Biochemist: A tyrosine lies among isoleucines and lysines on the strands of our target, a secretion system C-terminal sorting domain-containing protein from Flavobacteriales.

The target sequence is: MRNIIFFIFYIFIGITQLSAQTGTRHNPMSLQNEEKVVLISPNPATNQITVNASKVSTKVNSIAIYSIIGNEVLNIRPESNTVVMNVANLKKGKYIVKTFFSNGNSEVTTLIKN

The starting 85-residue minibinder is: SNELEEEMDILMLEMIAIMIMLIIIRIYLERLLDALEEGGGNGEIAKEIEKERERLVKMYHKLQKMKKFLAKKMAKVAKKMAKSQ

Co-folded model of the target and the binder:
């Protein structure tokens, strides 16, 4: 009982330290793909969205939509880099859309559902 | 019995603590999504925010497993308390 309370307190301290680190600094010499290649419209959405990655020739392997707590609510394996997804059945709120490319890269975009 | 009542009280406190932590994690996840929205969704900062989001999601699910385990333990104690009457 004291042990589980200390464990919870330890997790809480860990969360607060990581939040502070996330907001303080980044290495300006990091190499990364800074150009956004996945565009989602409309956003906010009501019934459907278009996920457009046609700017690049790398194939989209899959597109997944997650709730804020990480539950996968939609997943498709498209045949094109321009894809229409039906989101009418998603509850109103904020979501993460993760686009997985054939080269192992992925891109994360936020989605607001009305 | 007094021992079973004490055990149930401790388990209820542990359950409340887990539920508070789940709420705190949900609030932080919402703030991270807001930060991704502001940041434009790419770059080093966006990747760091997504890494932190994934870490918090893992913690959330670990606490949910602990919550389920604790609920089962509370059910066993409640059954013993009913038999001791």
């Amino acid at each position: 009982m004291r042990n589980i309370i200390f464990f919870i307190f330890y997790i809480f301290i860990g969360i607060t330290q990581l939040s502070a680190q996330t907001g303080t600094r980044h290495n300006p010499m990091s190499l990364q793909n800074e150009e956004k290649v996945v565009l989602i419209s409309p956003n906010p959405a009501t019934n459907q969205i278009t996920v457009n990655a046609s700017k690049v020739s790398t194939k989209v392997n899959s597109i997944a939509i997650y709730s804020i707590i990480g539950n996968e609510v939609l997943n498709i394996r498209p045949e094109s880099n321009t894809v229409v997804m039906n989101v009418a059945n998603l509850k109103k709120g904020k979501y993460i859309v993760k686009t997985f490319f054939s080269n192992g890269n992925s891109e994360v975009t936020t989605l607001i559902k009305n | 019995s007094n021992e079973l009542e004490e055990e149930m009280d401790i388990l209820m406190l542990e359950m409340i603590a887990i539920m508070i932590m789940l709420i705190i994690i949900r609030i932080y996840l919402e703030r991270l999504l807001d930060a991704l929205e502001e940041g434009g969704g790419n770059g080093e900062i966006a990747k760091e925010i997504e890494k932190e989001r994934e870490r918090l999601v893992k913690m959330y699910h670990k606490l949910q497993k602990m919550k389920k385990f604790l609920a089962k333990k509370m059910a066993k104690v409640a059954k013993k308390m009913a038999k001791s009457q």

Structural biologist: The structures and binding effects I describe, however plausible, are all computed rather than measured. Each trial is compared with the parent sequence, meaning the best design up to that point.

Biochemist: Does R53W weaken or strengthen binding?

Structural biologist: It greatly strengthens predicted binding and enters the parent sequence. In the binder's second helix, arginine touches only target I96. Tryptophan also lies against target Y66 and G70 and hydrogen-bonds to the I68 backbone. Its broad ring and NH group probably suit this largely nonpolar patch.

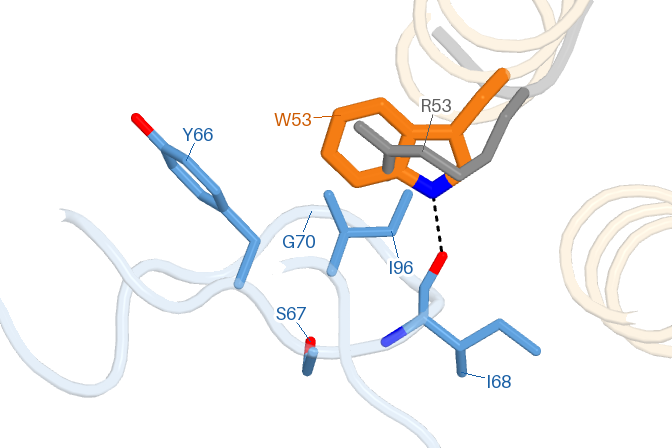
R53W beside target Y66, I68, G70 and I96, with the old side chain gray, the new one orange and target residues blue. The close-ups each come from a single predicted structure, whose polar contacts are dashed; the text goes by what most predictions agree on, which may be fewer bonds.

Biochemist: Does M21L make the binder stickier?

Structural biologist: No, it is modelled as about equally sticky, so methionine stays. This first-helix position keeps target I8 but loses I11 and F12, apparently at little cost.

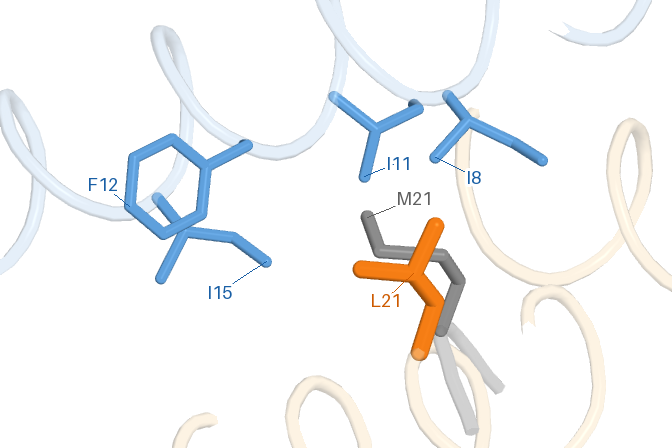
M21L with target I8, I11, F12 and I15.

Biochemist: Is E52I a stronger or weaker binder than the parent sequence?

Structural biologist: Weaker, by prediction. The second-helix glutamate rests against target L18, whereas isoleucine finds no lasting partner. The binder shifts, losing contacts with target I11, I15 and I69.

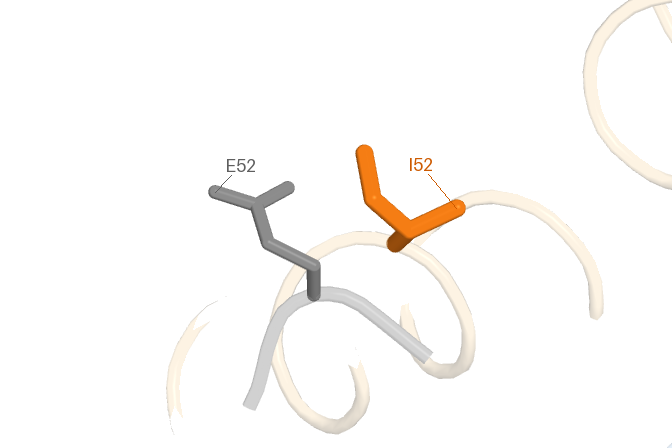
E52I, with the old binder laid onto the new pose.

Biochemist: Up, down or flat: how does R31K affect binding?

Structural biologist: Flat, as computed. Neither positive side chain engages the target steadily from this first-helix position.

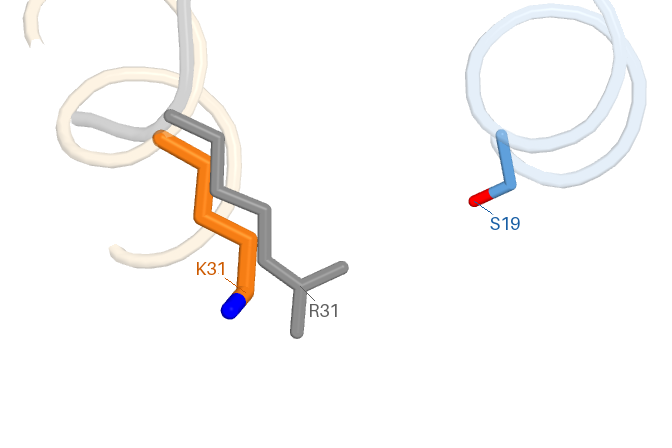
R31K with target S19.

Biochemist: Does E37T hold the target more tightly?

Structural biologist: Seemingly not; its predicted grip stays similar, and it is not kept. Late in the first helix, packing against target T110 gives way to a hydrogen bond with it.

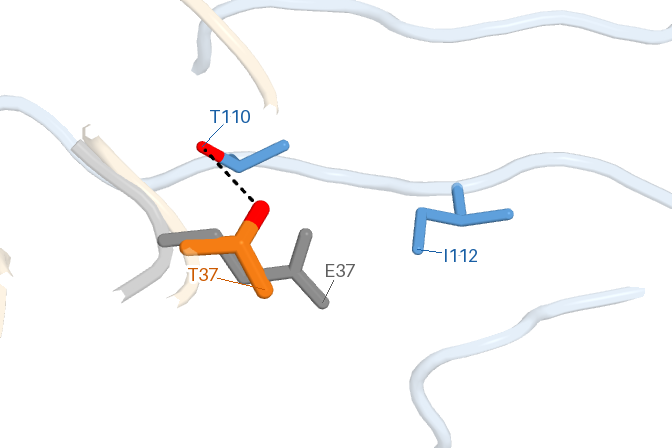
E37T with target T110 and I112.

Biochemist: Does Y28L/A46V/V57I weaken or strengthen binding?

Structural biologist: It sharply weakens predicted binding. Binder position 28 loses target I15 and S19, while 46 still grazes target V108 and 57 still meets target I69 and G70. Losing the tyrosine's reach is a plausible cause, but no substitution is isolated.

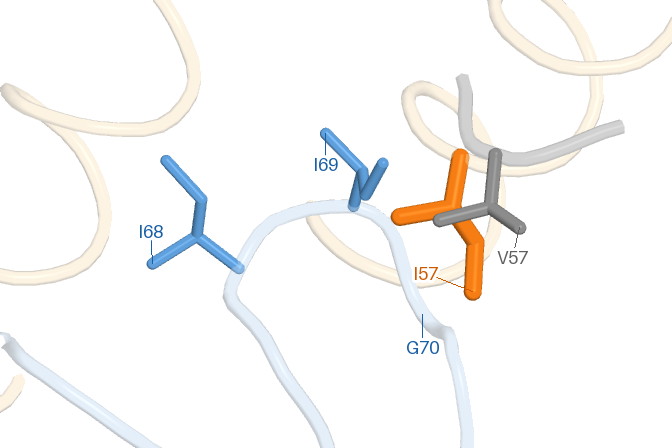
V57I with target I68, I69 and G70.

Biochemist: Does M21L/E30D/E52I make it stickier?

Structural biologist: No, far less sticky in the model. Binder positions 21 and 52 disengage, and the shorter D30 keeps the salt bridge to target K94 but loses target I68. The binder shifts, as with E52I alone, which may account for part of the loss.

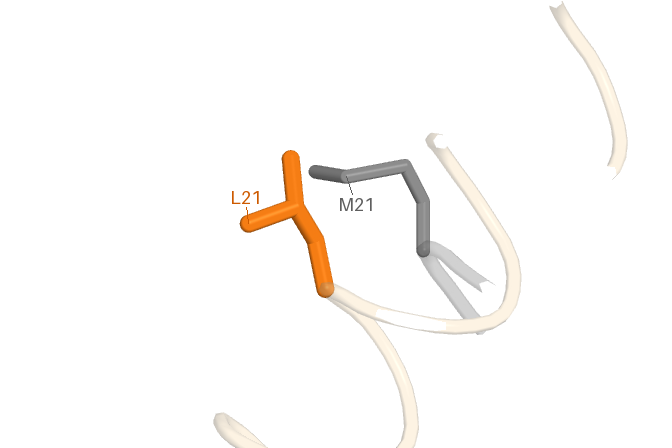
M21L, with the old binder superimposed on the new pose.

Biochemist: Is L70M stronger or weaker than the parent sequence?

Structural biologist: Neither; it is predicted to be about on par. Both nonpolar side chains reach target I4 from the second helix.

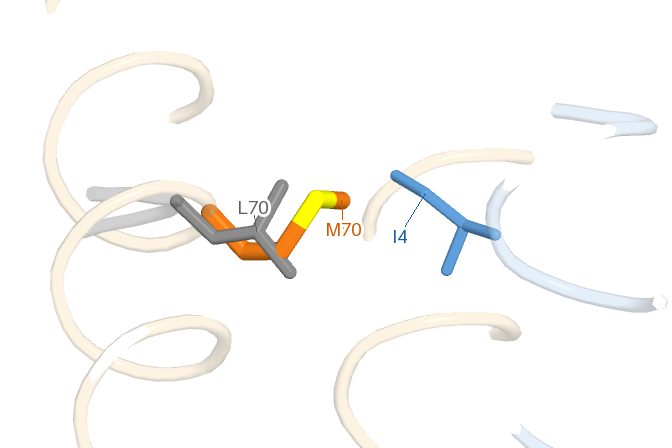
L70M with target I4.

Biochemist: Up, down or flat for E52Q?

Structural biologist: Computed binding goes far down. Glutamine is similar in size but uncharged, and it loses target L18. The binder resettles, with its E5 and D9 pairing with target R2. Charge at position 52 may help maintain the pose, though the contacts don't show how.

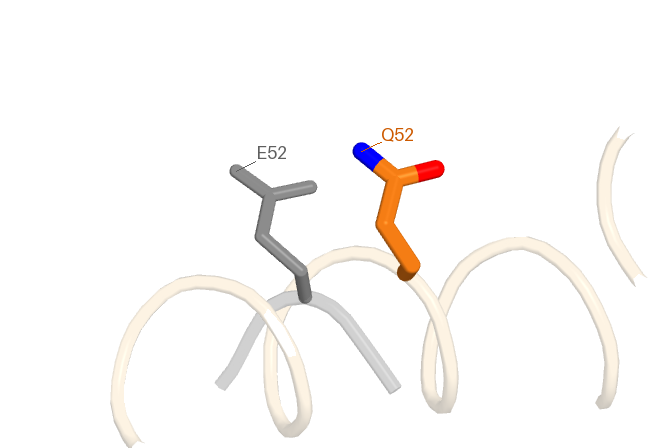
E52Q, with the old binder laid onto the new pose.

Biochemist: Does E30S/L33A/G39A hold on more tightly?

Structural biologist: Seemingly yes; predicted binding improves, and this becomes the parent sequence. Both 30 and 33, in the first helix, give up target I68. Binder S30 hydrogen-bonds to target K94 in place of a salt bridge, A33 gains a backbone hydrogen bond with target T110, and position 39 still has no steady partner.

Binder L36, G41 and K47 also gain contacts with target T109, K36 and S106, respectively. Smaller side chains may let the helix settle closer to the strands, but the credit belongs to the set.

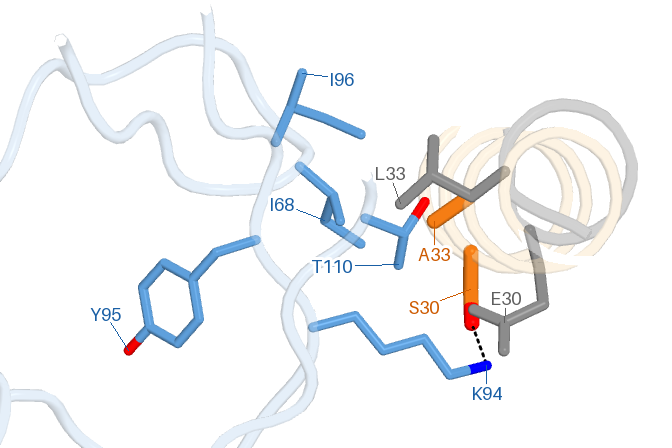
L33A and E30S with target I68, K94, I96 and T110.

Biochemist: Does I25V/L29F/E44D weaken or strengthen binding?

Structural biologist: It greatly weakens modelled binding. Binder V25 only brushes target I15, and F29 keeps target I68 and I69. D44 stays on target N33 but lies near the like-charged target E34, and the new hydrogen bonds of binder S30 and A33 disappear. Repulsion or the bulkier ring could be responsible.

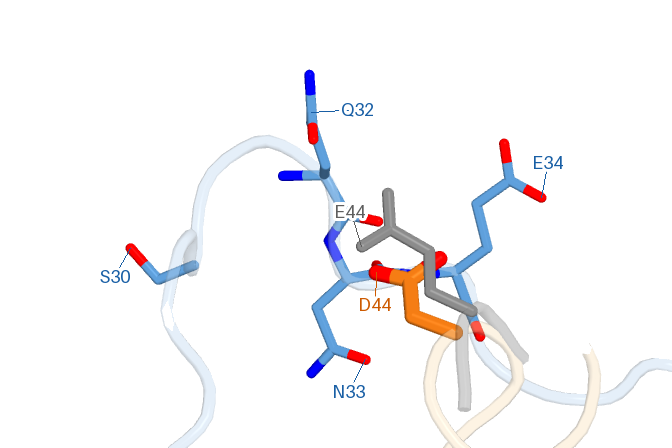
E44D with target S30, Q32, N33 and E34.

Biochemist: Does E50K make it stickier?

Structural biologist: No, it is predicted to be much less sticky. This second-helix glutamate forms a salt bridge with target K98 and touches V108. Lysine sets positive against positive, which probably drives the accompanying shift in pose.

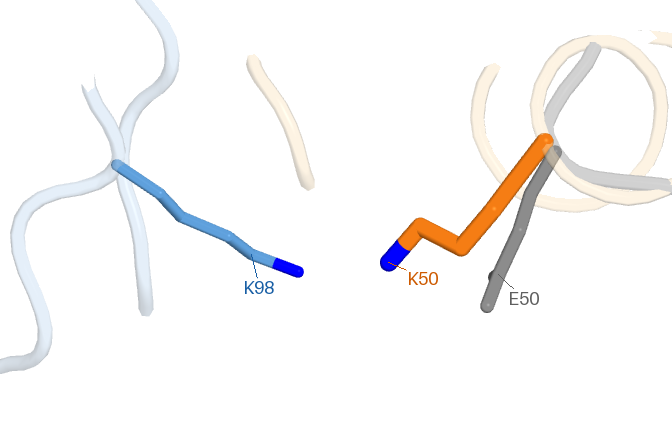
E50K near target K98, with the old binder laid onto the new pose.

Biochemist: Is E52K stronger or weaker than the parent sequence?

Structural biologist: Neither, about on par in the prediction, so glutamate stays. By now it only skims target L18, while lysine lies against target L18 and Q21 and hydrogen-bonds to the latter's backbone. Either charge seems acceptable here.

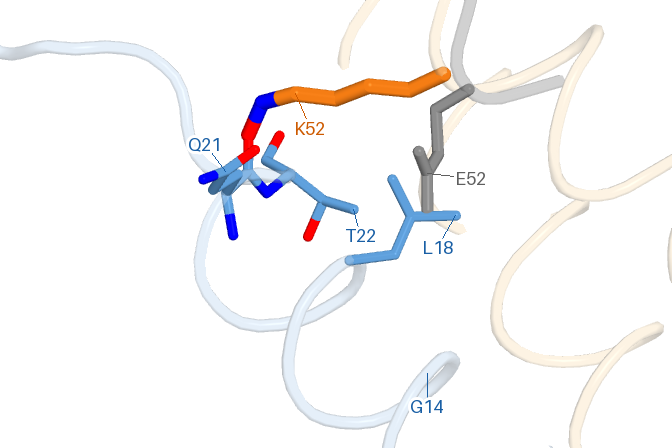
E52K with target G14, L18, Q21 and T22.

Biochemist: Does binding go up, down or stay flat with W53I?

Structural biologist: Steeply down, as modelled. Isoleucine loses the packing against target Y66, G70 and I96 and the bond to the I68 backbone, and the binder moves. Being nonpolar is apparently not enough.

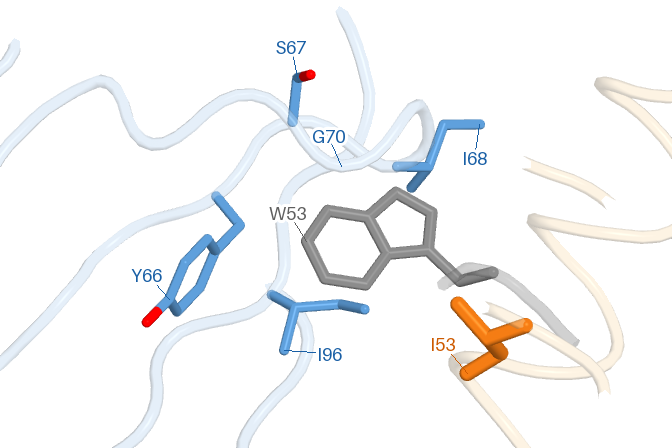
W53I with target Y66, I68, G70 and I96.

Biochemist: Does Y60R hold on more tightly?

Structural biologist: Seemingly not; its predicted grip loosens greatly. Both residues touch target I69 from the second helix, but binder S30 and A33 lose their hydrogen bonds. An aromatic ring may sit better on that isoleucine than a flexible, charged chain.

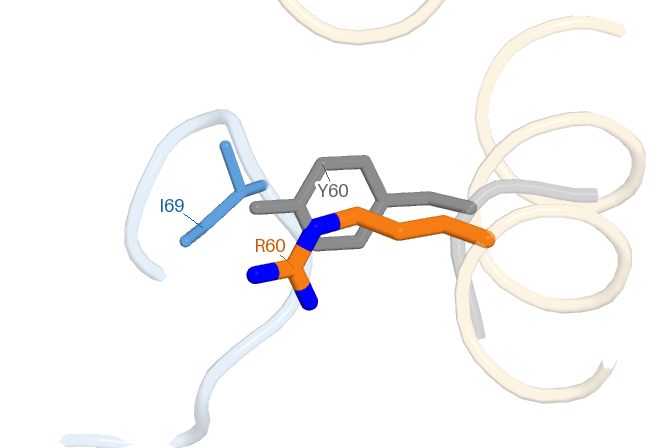
Y60R with target I69.

Biochemist: Does G43D/I45D/E52L weaken or strengthen binding?

Structural biologist: It weakens computed binding. Early in the second helix, position 43 loses its backbone hydrogen bond with target E34, while 45 remains unengaged. Binder position 52 loses its light touch on target L18, and the pose shifts. That fits the other uncharged residues at 52, though losing glycine could also matter.

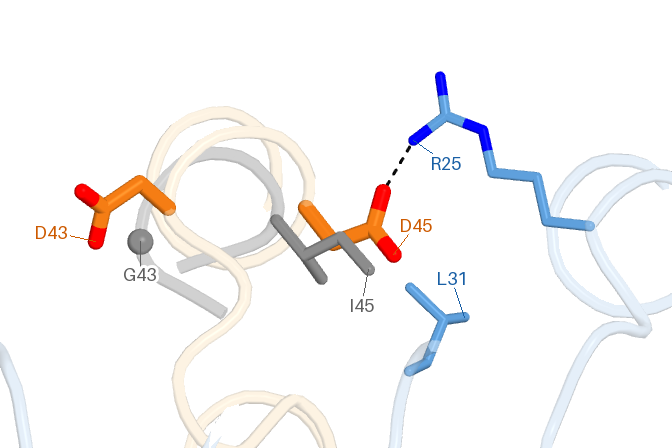
G43D and I45D with target R25 and L31, the old binder laid onto the new pose.

Biochemist: Does R26Y/L36T/N42R make it stickier?

Structural biologist: No, far less sticky by prediction. Binder Y26 adds target I68, and R42 in the loop gains a salt bridge to target E107. However, binder T36 keeps only target V108, where leucine also covers T109 and T110, and the pose changes. The gains may not repay a disturbed fit along that strand.

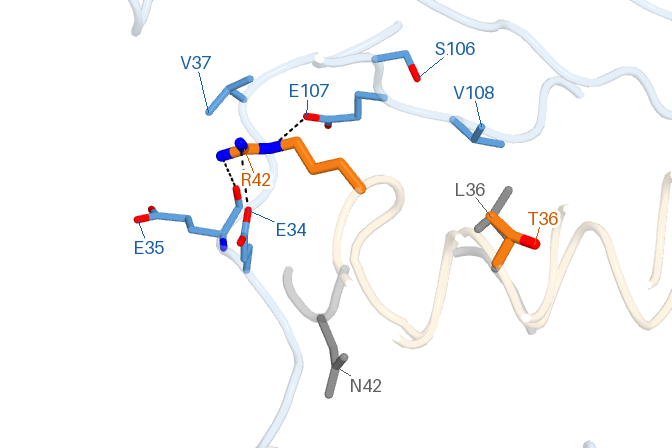
N42R and L36T with target V37, E107 and V108, the old binder laid onto the new pose.

Biochemist: Is E37Q/G41A/E50R stronger or weaker than the parent sequence?

Structural biologist: Weaker, in the model. Binder Q37 adds target I112, and A41 keeps the backbone bond to target K36. R50 hydrogen-bonds to target S106 but replaces the salt bridge to target K98 with like charges, the likeliest cost given E50K.

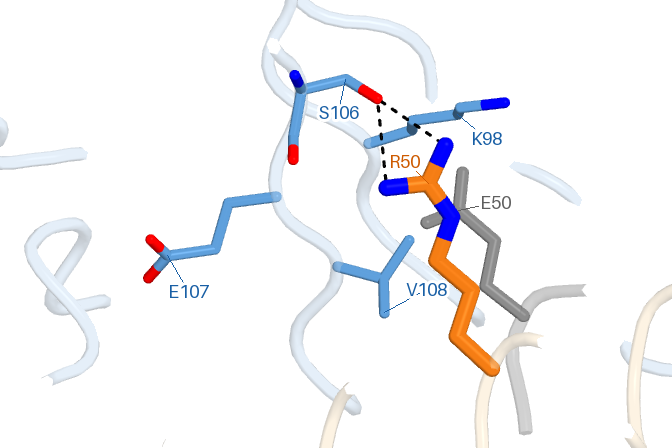
E50R with target K98, S106 and V108.

Biochemist: Up, down or flat for L36D/E37D/G41Q?

Structural biologist: Predicted binding goes down. Binder D36 trades nonpolar packing for a salt bridge to target K36 and hydrogen bonds to target T110. D37 hardly reaches the target, while Q41 keeps its backbone bond and adds packing against target K36 and L39. The new polar bonds may not offset stripping water from aspartate.

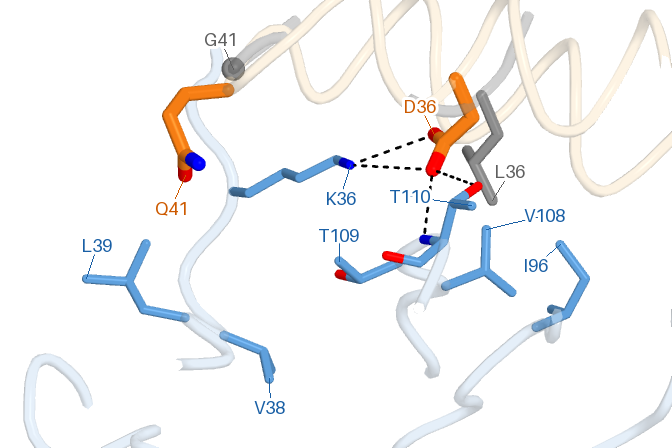
L36D and G41Q with target K36, L39, V108, T109 and T110.

Biochemist: Which design comes out best overall?

Structural biologist: The one carrying E30S/L33A/G39A/R53W, predicted to bind far better than the start, with a confidently modelled interface.

Its sequence is: SNELEEEMDILMLEMIAIMIMLIIIRIYLSRLADALEEAGGNGEIAKEIEKEWERLVKMYHKLQKMKKFLAKKMAKVAKKMAKSQ

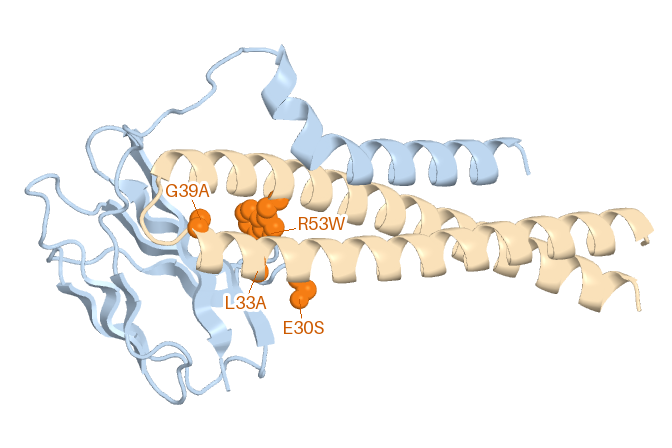
The final complex, with the target pale blue, the binder pale orange and side chains that differ from the start as orange spheres.

Biochemist: So what does this target want from a binder?

Structural biologist: The predictions favor tryptophan at binder position 53, covering target Y66, G70 and I96 and bonding to the I68 backbone. They also favor an acidic residue at 50 opposite target K98, tyrosine at 60 against target I69, and a charge of either sign at 52.

Less certainly, because the evidence comes from combined substitutions, they favor small residues at binder positions 30 and 33 near target K94, leucine at 36 along target V108 to T110, and tyrosine at 28 against target I15. They argue against a positive charge at 50, an uncharged residue at 52, losing the ring at 53 or 60, and adding contacts at the expense of the first helix's fit against the strands.